Nanobody variants against a bacterial BrnT family toxin

The target is a BrnT family toxin, the toxic half of a bacterial toxin-antitoxin pair. The site spans strands, part of a helix and nearby loops, and mixes hydrophobic side chains with charged ones.

Target sequence: MPDVNHILNEILFEWDSRKATTNLRKHGVRLELACEVFFDPFLYVVDEHEYVADELREKVIGLTRDWQLIFVVYVMREDRIRLVSAREATAAERMLYENQ

Starting nanobody (VHH): EVQLLESGGGEVQPGGSLRLSCAASGFLFSMKVMSWYRQAPGKQREWVSTISSSGRTFYAESVKGRFTISRDNAKNTLYLQMSSLRAEDTAVYYCAAGNVVSILSPKGSADDVEYWGQGTLVTVKP

This is the structural model for those sequences.
């Protein structure tokens, strides 16, 4: 399955189309929506990361334009952000975001 | 109220060293991508270096190997260690804060900068 390219506010995002389908079915979140989180001025960076296949996976919590709080896993590439997964934040994660 | 207050500028001879500091307040420093920019008289502001919230560092080609960016999240402070200074490094140096997307525009695009400091002057004597 080919990668999907998505531009929001002049920033290039990408993801695996098969994983996007799985993410929507499993979590109810479209990865296009998850991109909006990166423009939340209160974006919360989770101080936990891991390497998978020598790529650093990073985690953020932020609000979409319609005020949904989303937990996003991504990989920073040289010229783009690769989304790995996205889901609604848990109650505990919301507390982290709100108490920052 | 957000503040970014640079310090450590001054005059130095060619080949010398300086350490710039930027004290941050009014936002969650550890959540931000932090950068240094500089502006020489009569020129456009140019990107110098960026450090991500996770500690990854990026440098403009003109400063690689001579400048080192670092951050101390406990002190809400960004640093720039400058070595082997040249006359071309003379500029006002600005501290800048942005979100994760600021990393993708390291080559001088300031469009993703959320907050700017007031600047500190570095003069390298000819």
């Amino acid at each position: 399955m080919p990668d999907v390219n998505h531009i929001l506010n002049e920033i290039l995002f990408e993801w695996d189309s098969r994983k996007a389908t799985t993410n929507l079915r499993k979590h109810g979140v479209r990865l296009e929506l998850a991109c909006e989180v990166f423009f939340d001025p209160f974006l919360y960076v989770v101080d936990e990361h891991e390497y998978v296949a020598d790529e650093l996976r990073e985690k953020v919590i932020g609000l979409t334009r319609d005020w949904q709080l989303i937990f996003v896993v991504y990989v920073m590439r040289e010229d783009r952000i690769r989304l790995v997964s996205a889901r609604e934040a848990t109650a505990a994660e919301r507390m982290l975001y709100e108490n920052q | 109220e957000v503040q970014l207050l640079e310090s450590g500028g001054g005059e130095v001879q060619p080949g010398g060293s300086l350490r710039l500091s930027c004290a941050a307040s009014g936002f969650l420093f550890s959540m931000k991508v932090m950068s240094w920019y500089r502006q020489a008289p009569g020129k456009q502001r140019e990107w110098v270096s960026t450090i991500s919230s996770s500690g990854r560092t990026f440098y403009a080609e003109s400063v690689k190997g001579r400048f080192t960016i670092s951050r101390d999240n406990a002190k809400n402070t960004l640093y720039l260690q400058m070595s082997s200074l040249r006359a071309e490094d003379t500029a006002v140096y600005y501290c800048a804060a942005g979100n994760v997307v600021s990393i993708l525009s390291p080559k001088g695009s300031a469009d993703d900068v959320e907050y700017w400091g007031q600047g500190t002057l570095v003069t390298v004597k000819p």

All structures and outcomes here are computed, and none has been confirmed by experiment. Numbering is sequential along each chain and follows no antibody scheme.

In the starting design, which is the first running best, CDR1 meets the target around Pro41, Tyr44 and Val45, and CDR2 reaches Glu58. CDR3 lies against the target's Ile11, Phe38, Phe39, Tyr74, Met76 and Ile81.

With p.Ser53Gly/p.Val100Leu, predicted affinity falls sharply. Ser53 in CDR2 originally rests on target Val45, and Val100 in CDR3 on target Phe38, Leu43 and Tyr74. The mutant cannot be placed reliably, so crowding by leucine or loosening by glycine is only a guess.

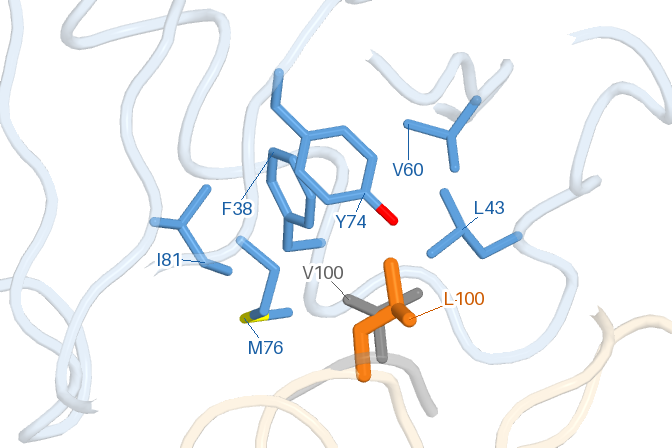
Here p.Val100Leu is overlaid on the earlier pose near target Phe38, Leu43 and Tyr74, with the old side chain gray, the new one orange and target residues blue. In every panel, a dashed line is a polar contact in that particular model; some don't hold up in repeat predictions, and the text doesn't count them.

The edit p.Arg56Glu leaves predicted affinity about the same and is not kept. In CDR2, Arg56 only grazes target Leu56 and Met76, while glutamate sits near the like charge of target Glu58, apparently at little net cost. Binder Asn99 switches its hydrogen bond from the backbone of target Asp40 to that of Phe38.

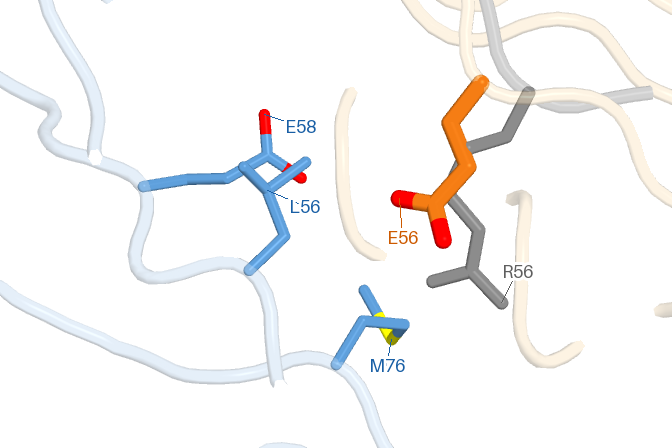
The edit p.Arg56Glu is shown beside target Leu56, Glu58 and Met76.

For p.Ser54Arg/p.Leu104His, predicted affinity decreases greatly. Beforehand, Ser54 in CDR2 hydrogen-bonds to target Glu58, and Leu104 in CDR3 nestles among target Ile11, Met76, Asp79, Arg80 and Ile81. Polar histidine may suit that pocket poorly, but there is no dependable pose, and either edit could be responsible.

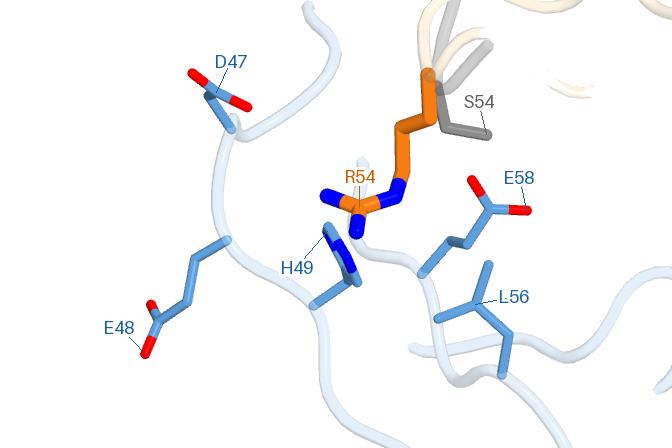
An overlay on the earlier pose shows p.Ser54Arg near target His49, Leu56 and Glu58.

Combining p.Val100Ala/p.Leu104Tyr makes predicted affinity fall steeply. Alanine offers less surface to target Phe38 and Tyr74, while tyrosine adds bulk where leucine meets target Ile11 and Ile81. Two hydrophobic contacts may suffer at once, though the mutant's placement is too uncertain to tell.

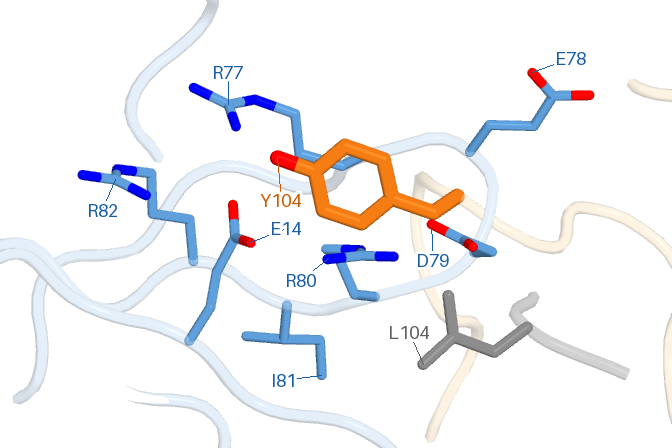
The edit p.Leu104Tyr is superimposed on the earlier pose beside target Arg77 through Arg82.

With p.Met31Asn/p.Phe58Tyr, predicted affinity rises, and this mutant becomes the running best. In CDR1, Asn31 retains methionine's packing against target Tyr44 and Val45 and adds a hydrogen bond to the Val45 backbone. In CDR2, Tyr58 brushes target Met76, where phenylalanine had no consistent contact. The new bond may help, but neither edit is tested alone, and binder Leu28 and Asn99 each give up a contact.

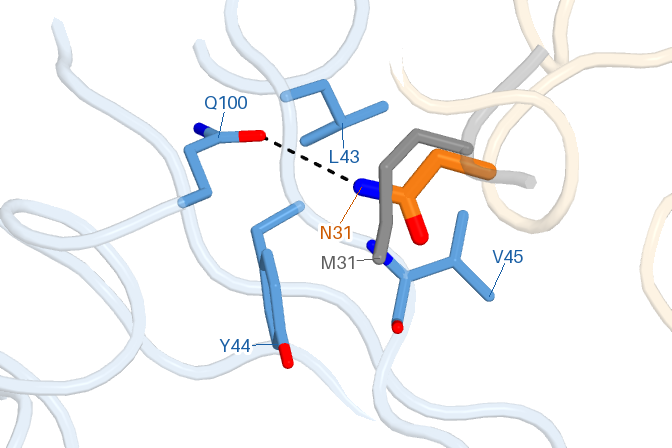
The edit p.Met31Asn appears with target Tyr44, Val45 and Gln100.

Adding p.Leu28Thr/p.Glu114Leu brings a large increase in predicted affinity, and both edits are carried forward. CDR1 position 28 only skims target Gln100 before and after. In CDR3, Leu114 packs against target Pro41, which glutamate hardly reached. Binder Asn99 also gains hydrogen bonds to the backbone of target Asp40 and Pro41, and takes over from Val100 against target Leu43. A nonpolar partner for the proline ring is a plausible cause, although Thr28 may contribute.

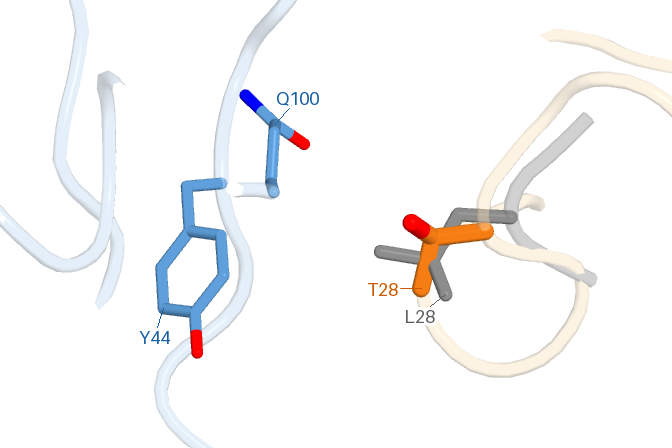
The edit p.Leu28Thr is drawn next to target Tyr44 and Gln100.

Predicted affinity decreases with p.Ser53Lys/p.Leu104Tyr. Lys53 replaces serine's faint contacts with a salt bridge to target Glu58 and a hydrogen bond to Tyr74. Tyr104 bonds to the backbone of target Arg77 and Arg80 but leaves Met76. Meanwhile, binder Lys32 and Asn99 lose their bonds to target Pro41, so the added polar contacts seem not to repay what they displace.

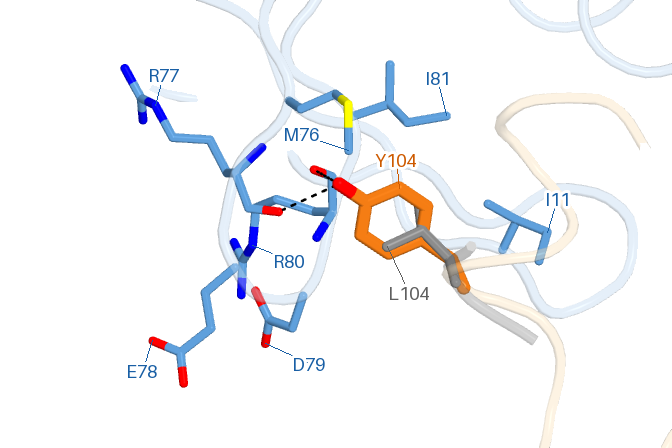
The edit p.Leu104Tyr is shown among target Ile11, Met76, Arg77, Arg80 and Ile81.

The pair p.Arg56Leu/p.Leu114Tyr causes a steep fall in predicted affinity. Binder position 56 stays at the margin, and Tyr114 still lies against target Pro41. However, binder Asn99 loses its bond to Pro41 and its packing with target Leu43, which may mean the larger ring disturbs that part of CDR3.

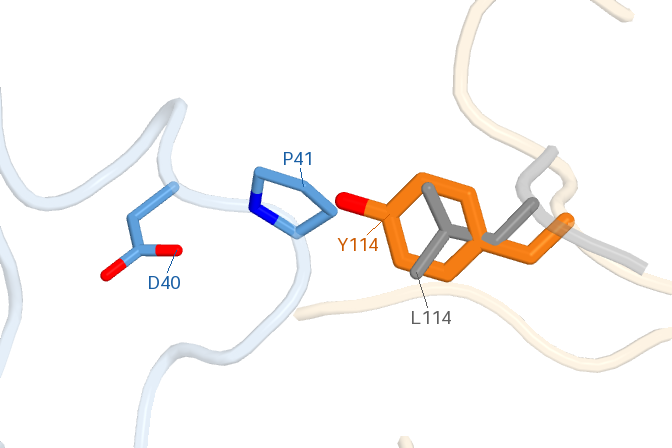
The edit p.Leu114Tyr appears beside target Asp40 and Pro41.

With p.Val101Ile/p.Leu104Gly, predicted affinity decreases sharply. In CDR3, Ile101 keeps valine's contacts with target Phe38 and Phe39 but not Ile11. Gly104 gives up all of leucine's packing and merely grazes target Glu78. Emptying that pocket is a likely cause, though the edits are not separated.

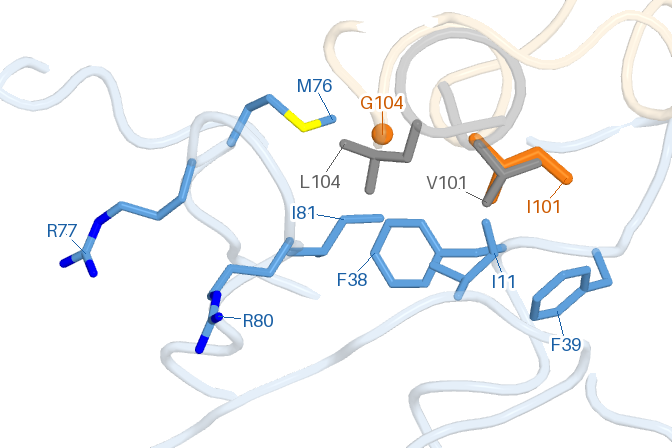
The edits p.Val101Ile/p.Leu104Gly are drawn with target Ile11, Phe38, Phe39, Met76 and Ile81.

For p.Arg56Trp/p.Ile103Thr, predicted affinity falls a long way. Trp56 packs against target Tyr51 and Leu56, making more contact than arginine did, while CDR3 position 103 only brushes target Met76 either way. Binder Asn99 comes off target Leu43 and binder Val100 off Met76, suggesting that extra contact at the rim cannot replace central packing.

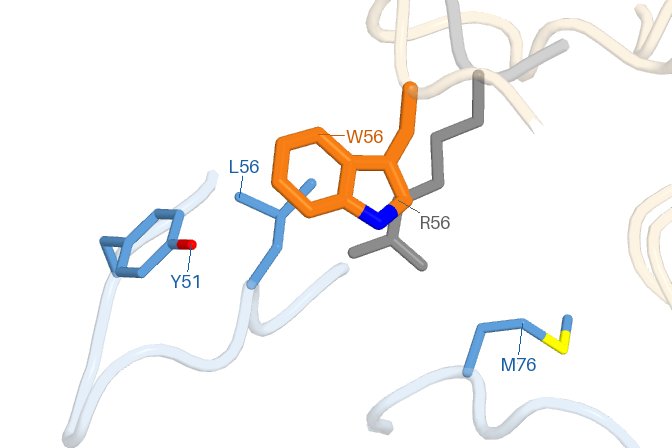
The edit p.Arg56Trp is shown with target Tyr51, Leu56 and Met76.

A large decrease in predicted affinity follows p.Lys32Tyr/p.Ser54Gly. In CDR1, Lys32 donates a hydrogen bond to the backbone of target Pro41, whereas tyrosine finds no stable partner. Gly54 bonds through its backbone to target Glu58, which serine only skims in the running best. Binder Asn99 loses its hold on target Asp40, Pro41 and Leu43, which probably outweighs new contacts at target Asp47.

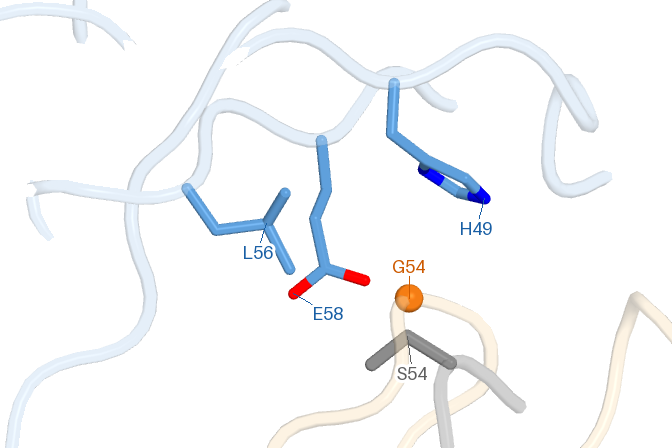
The edit p.Ser54Gly is drawn near target His49, Leu56 and Glu58.

On its own, p.Asn99Gln makes predicted affinity fall sharply. Glutamine preserves this CDR3 residue's hydrogen bonds to target Asp40 and Pro41 but not its packing with Leu43. Binder Lys32 also loses Pro41, and binder Val100 loses target Met76. The amide is the same, so the extra methylene presumably spoils the surrounding fit.

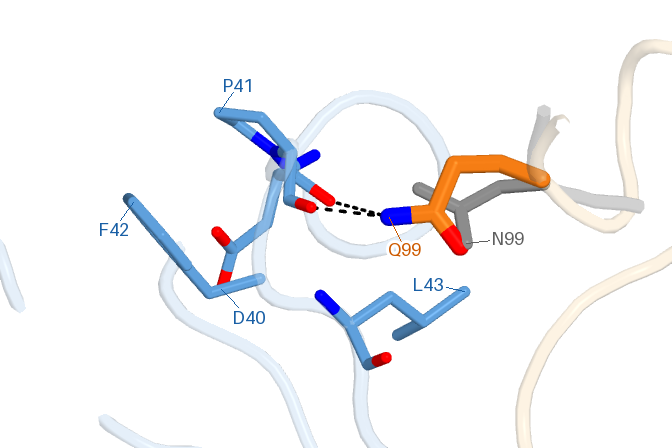
The edit p.Asn99Gln appears alongside target Asp40 through Leu43.

With p.Arg56Trp/p.Val101Leu, predicted affinity decreases greatly. Trp56 rests on target Leu56, and Leu101 meets target Ile11, Phe38 and Phe39 just as valine does, so the direct contacts explain little. The links from binder Lys32 to target Pro41 and binder Val100 to target Met76 disappear, although other packing is gained. Either larger side chain might shift the interface.

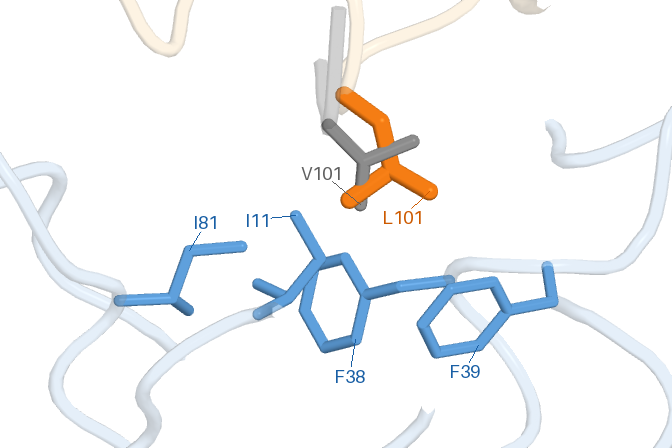
The edit p.Val101Leu is shown among target Ile11, Phe38, Phe39 and Ile81.

Predicted affinity increases with p.Asn31Phe, which joins the running best. By this stage Asn31 packs only against target Val45, while phenylalanine covers Tyr44, Val45 and Gln100. This single edit earns the credit, probably because a broad ring spans the patch better than a small amide.

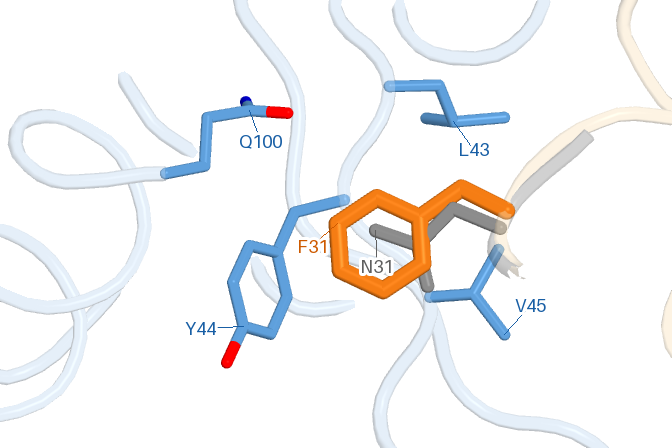
The edit p.Asn31Phe is drawn against target Tyr44, Val45 and Gln100.

For p.Leu104Asp/p.Leu114Trp, predicted affinity falls steeply. The two leucines occupy the pocket by target Ile81 and the surface of target Pro41, respectively. No trustworthy pose emerges for the mutant, but a charge in that largely hydrophobic pocket, near target Asp79, is probably costly, and tryptophan may be too bulky.

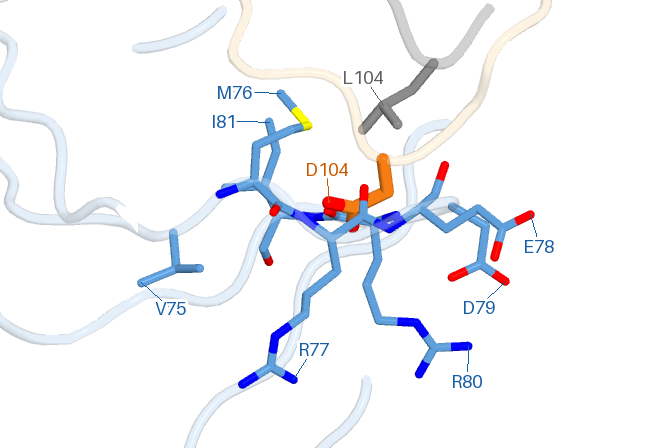
The edit p.Leu104Asp is overlaid on the earlier pose near target Met76, Asp79 and Ile81.

With p.Phe31Asn/p.Ile103Leu, predicted affinity decreases. Asn31 keeps target Val45 but surrenders Tyr44 and Gln100, while Leu103 packs against target Met76 more fully than isoleucine. Given the earlier single edit at position 31, losing the ring is the likely cause, and Leu103 does not make up for it.

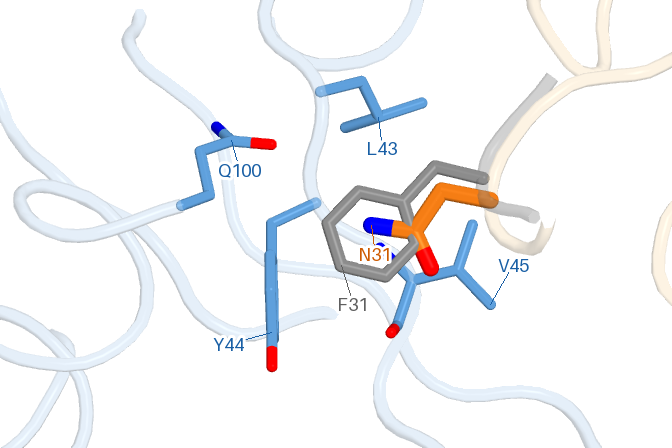
The edit p.Phe31Asn is shown beside target Tyr44, Val45 and Gln100.

The best design overall carries p.Leu28Thr/p.Met31Phe/p.Phe58Tyr/p.Glu114Leu relative to the start. Its predicted affinity is far higher, and its interface is modelled with confidence.

Final sequence: EVQLLESGGGEVQPGGSLRLSCAASGFTFSFKVMSWYRQAPGKQREWVSTISSSGRTYYAESVKGRFTISRDNAKNTLYLQMSSLRAEDTAVYYCAAGNVVSILSPKGSADDVLYWGQGTLVTVKP

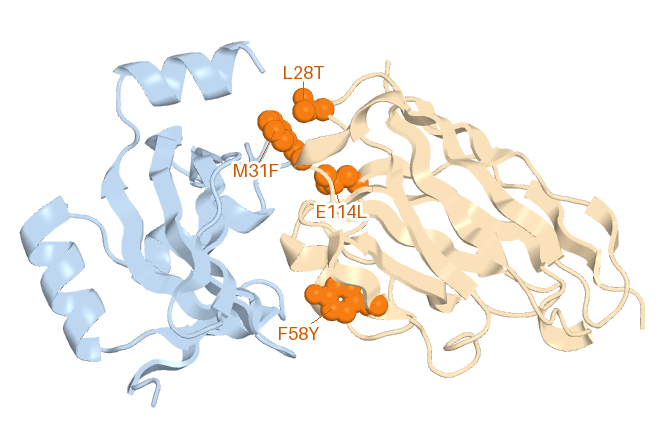
The whole final complex shows the target in pale blue, the binder in pale orange and side chains that differ from the start as orange spheres.

Against this target, the predictions favor a closely fitted hydrophobic CDR3: Val100 on target Phe38, Tyr74 and Met76, Val101 on target Ile11, Phe38 and Phe39, and Leu104 in the pocket lined by target Ile11, Met76 and Ile81. They also favor the short amide of binder Asn99 at the backbone of target Asp40 and Pro41, and a phenyl ring at binder position 31 over target Tyr44 and Val45. Those two preferences rest on single edits. The others, including a moderately sized nonpolar residue such as binder Leu114 on target Pro41, are inferred from paired edits.

The predictions argue against lengthening binder Asn99 and, less certainly, against resizing the two valines, replacing Leu104 with glycine or a polar, charged or aromatic residue, and putting aromatic rings at binder positions 32 or 114. New CDR2 contacts, even a salt bridge, bring no net predicted gain in mutants that also loosen the hold on the target loop from Asp40 to Leu43.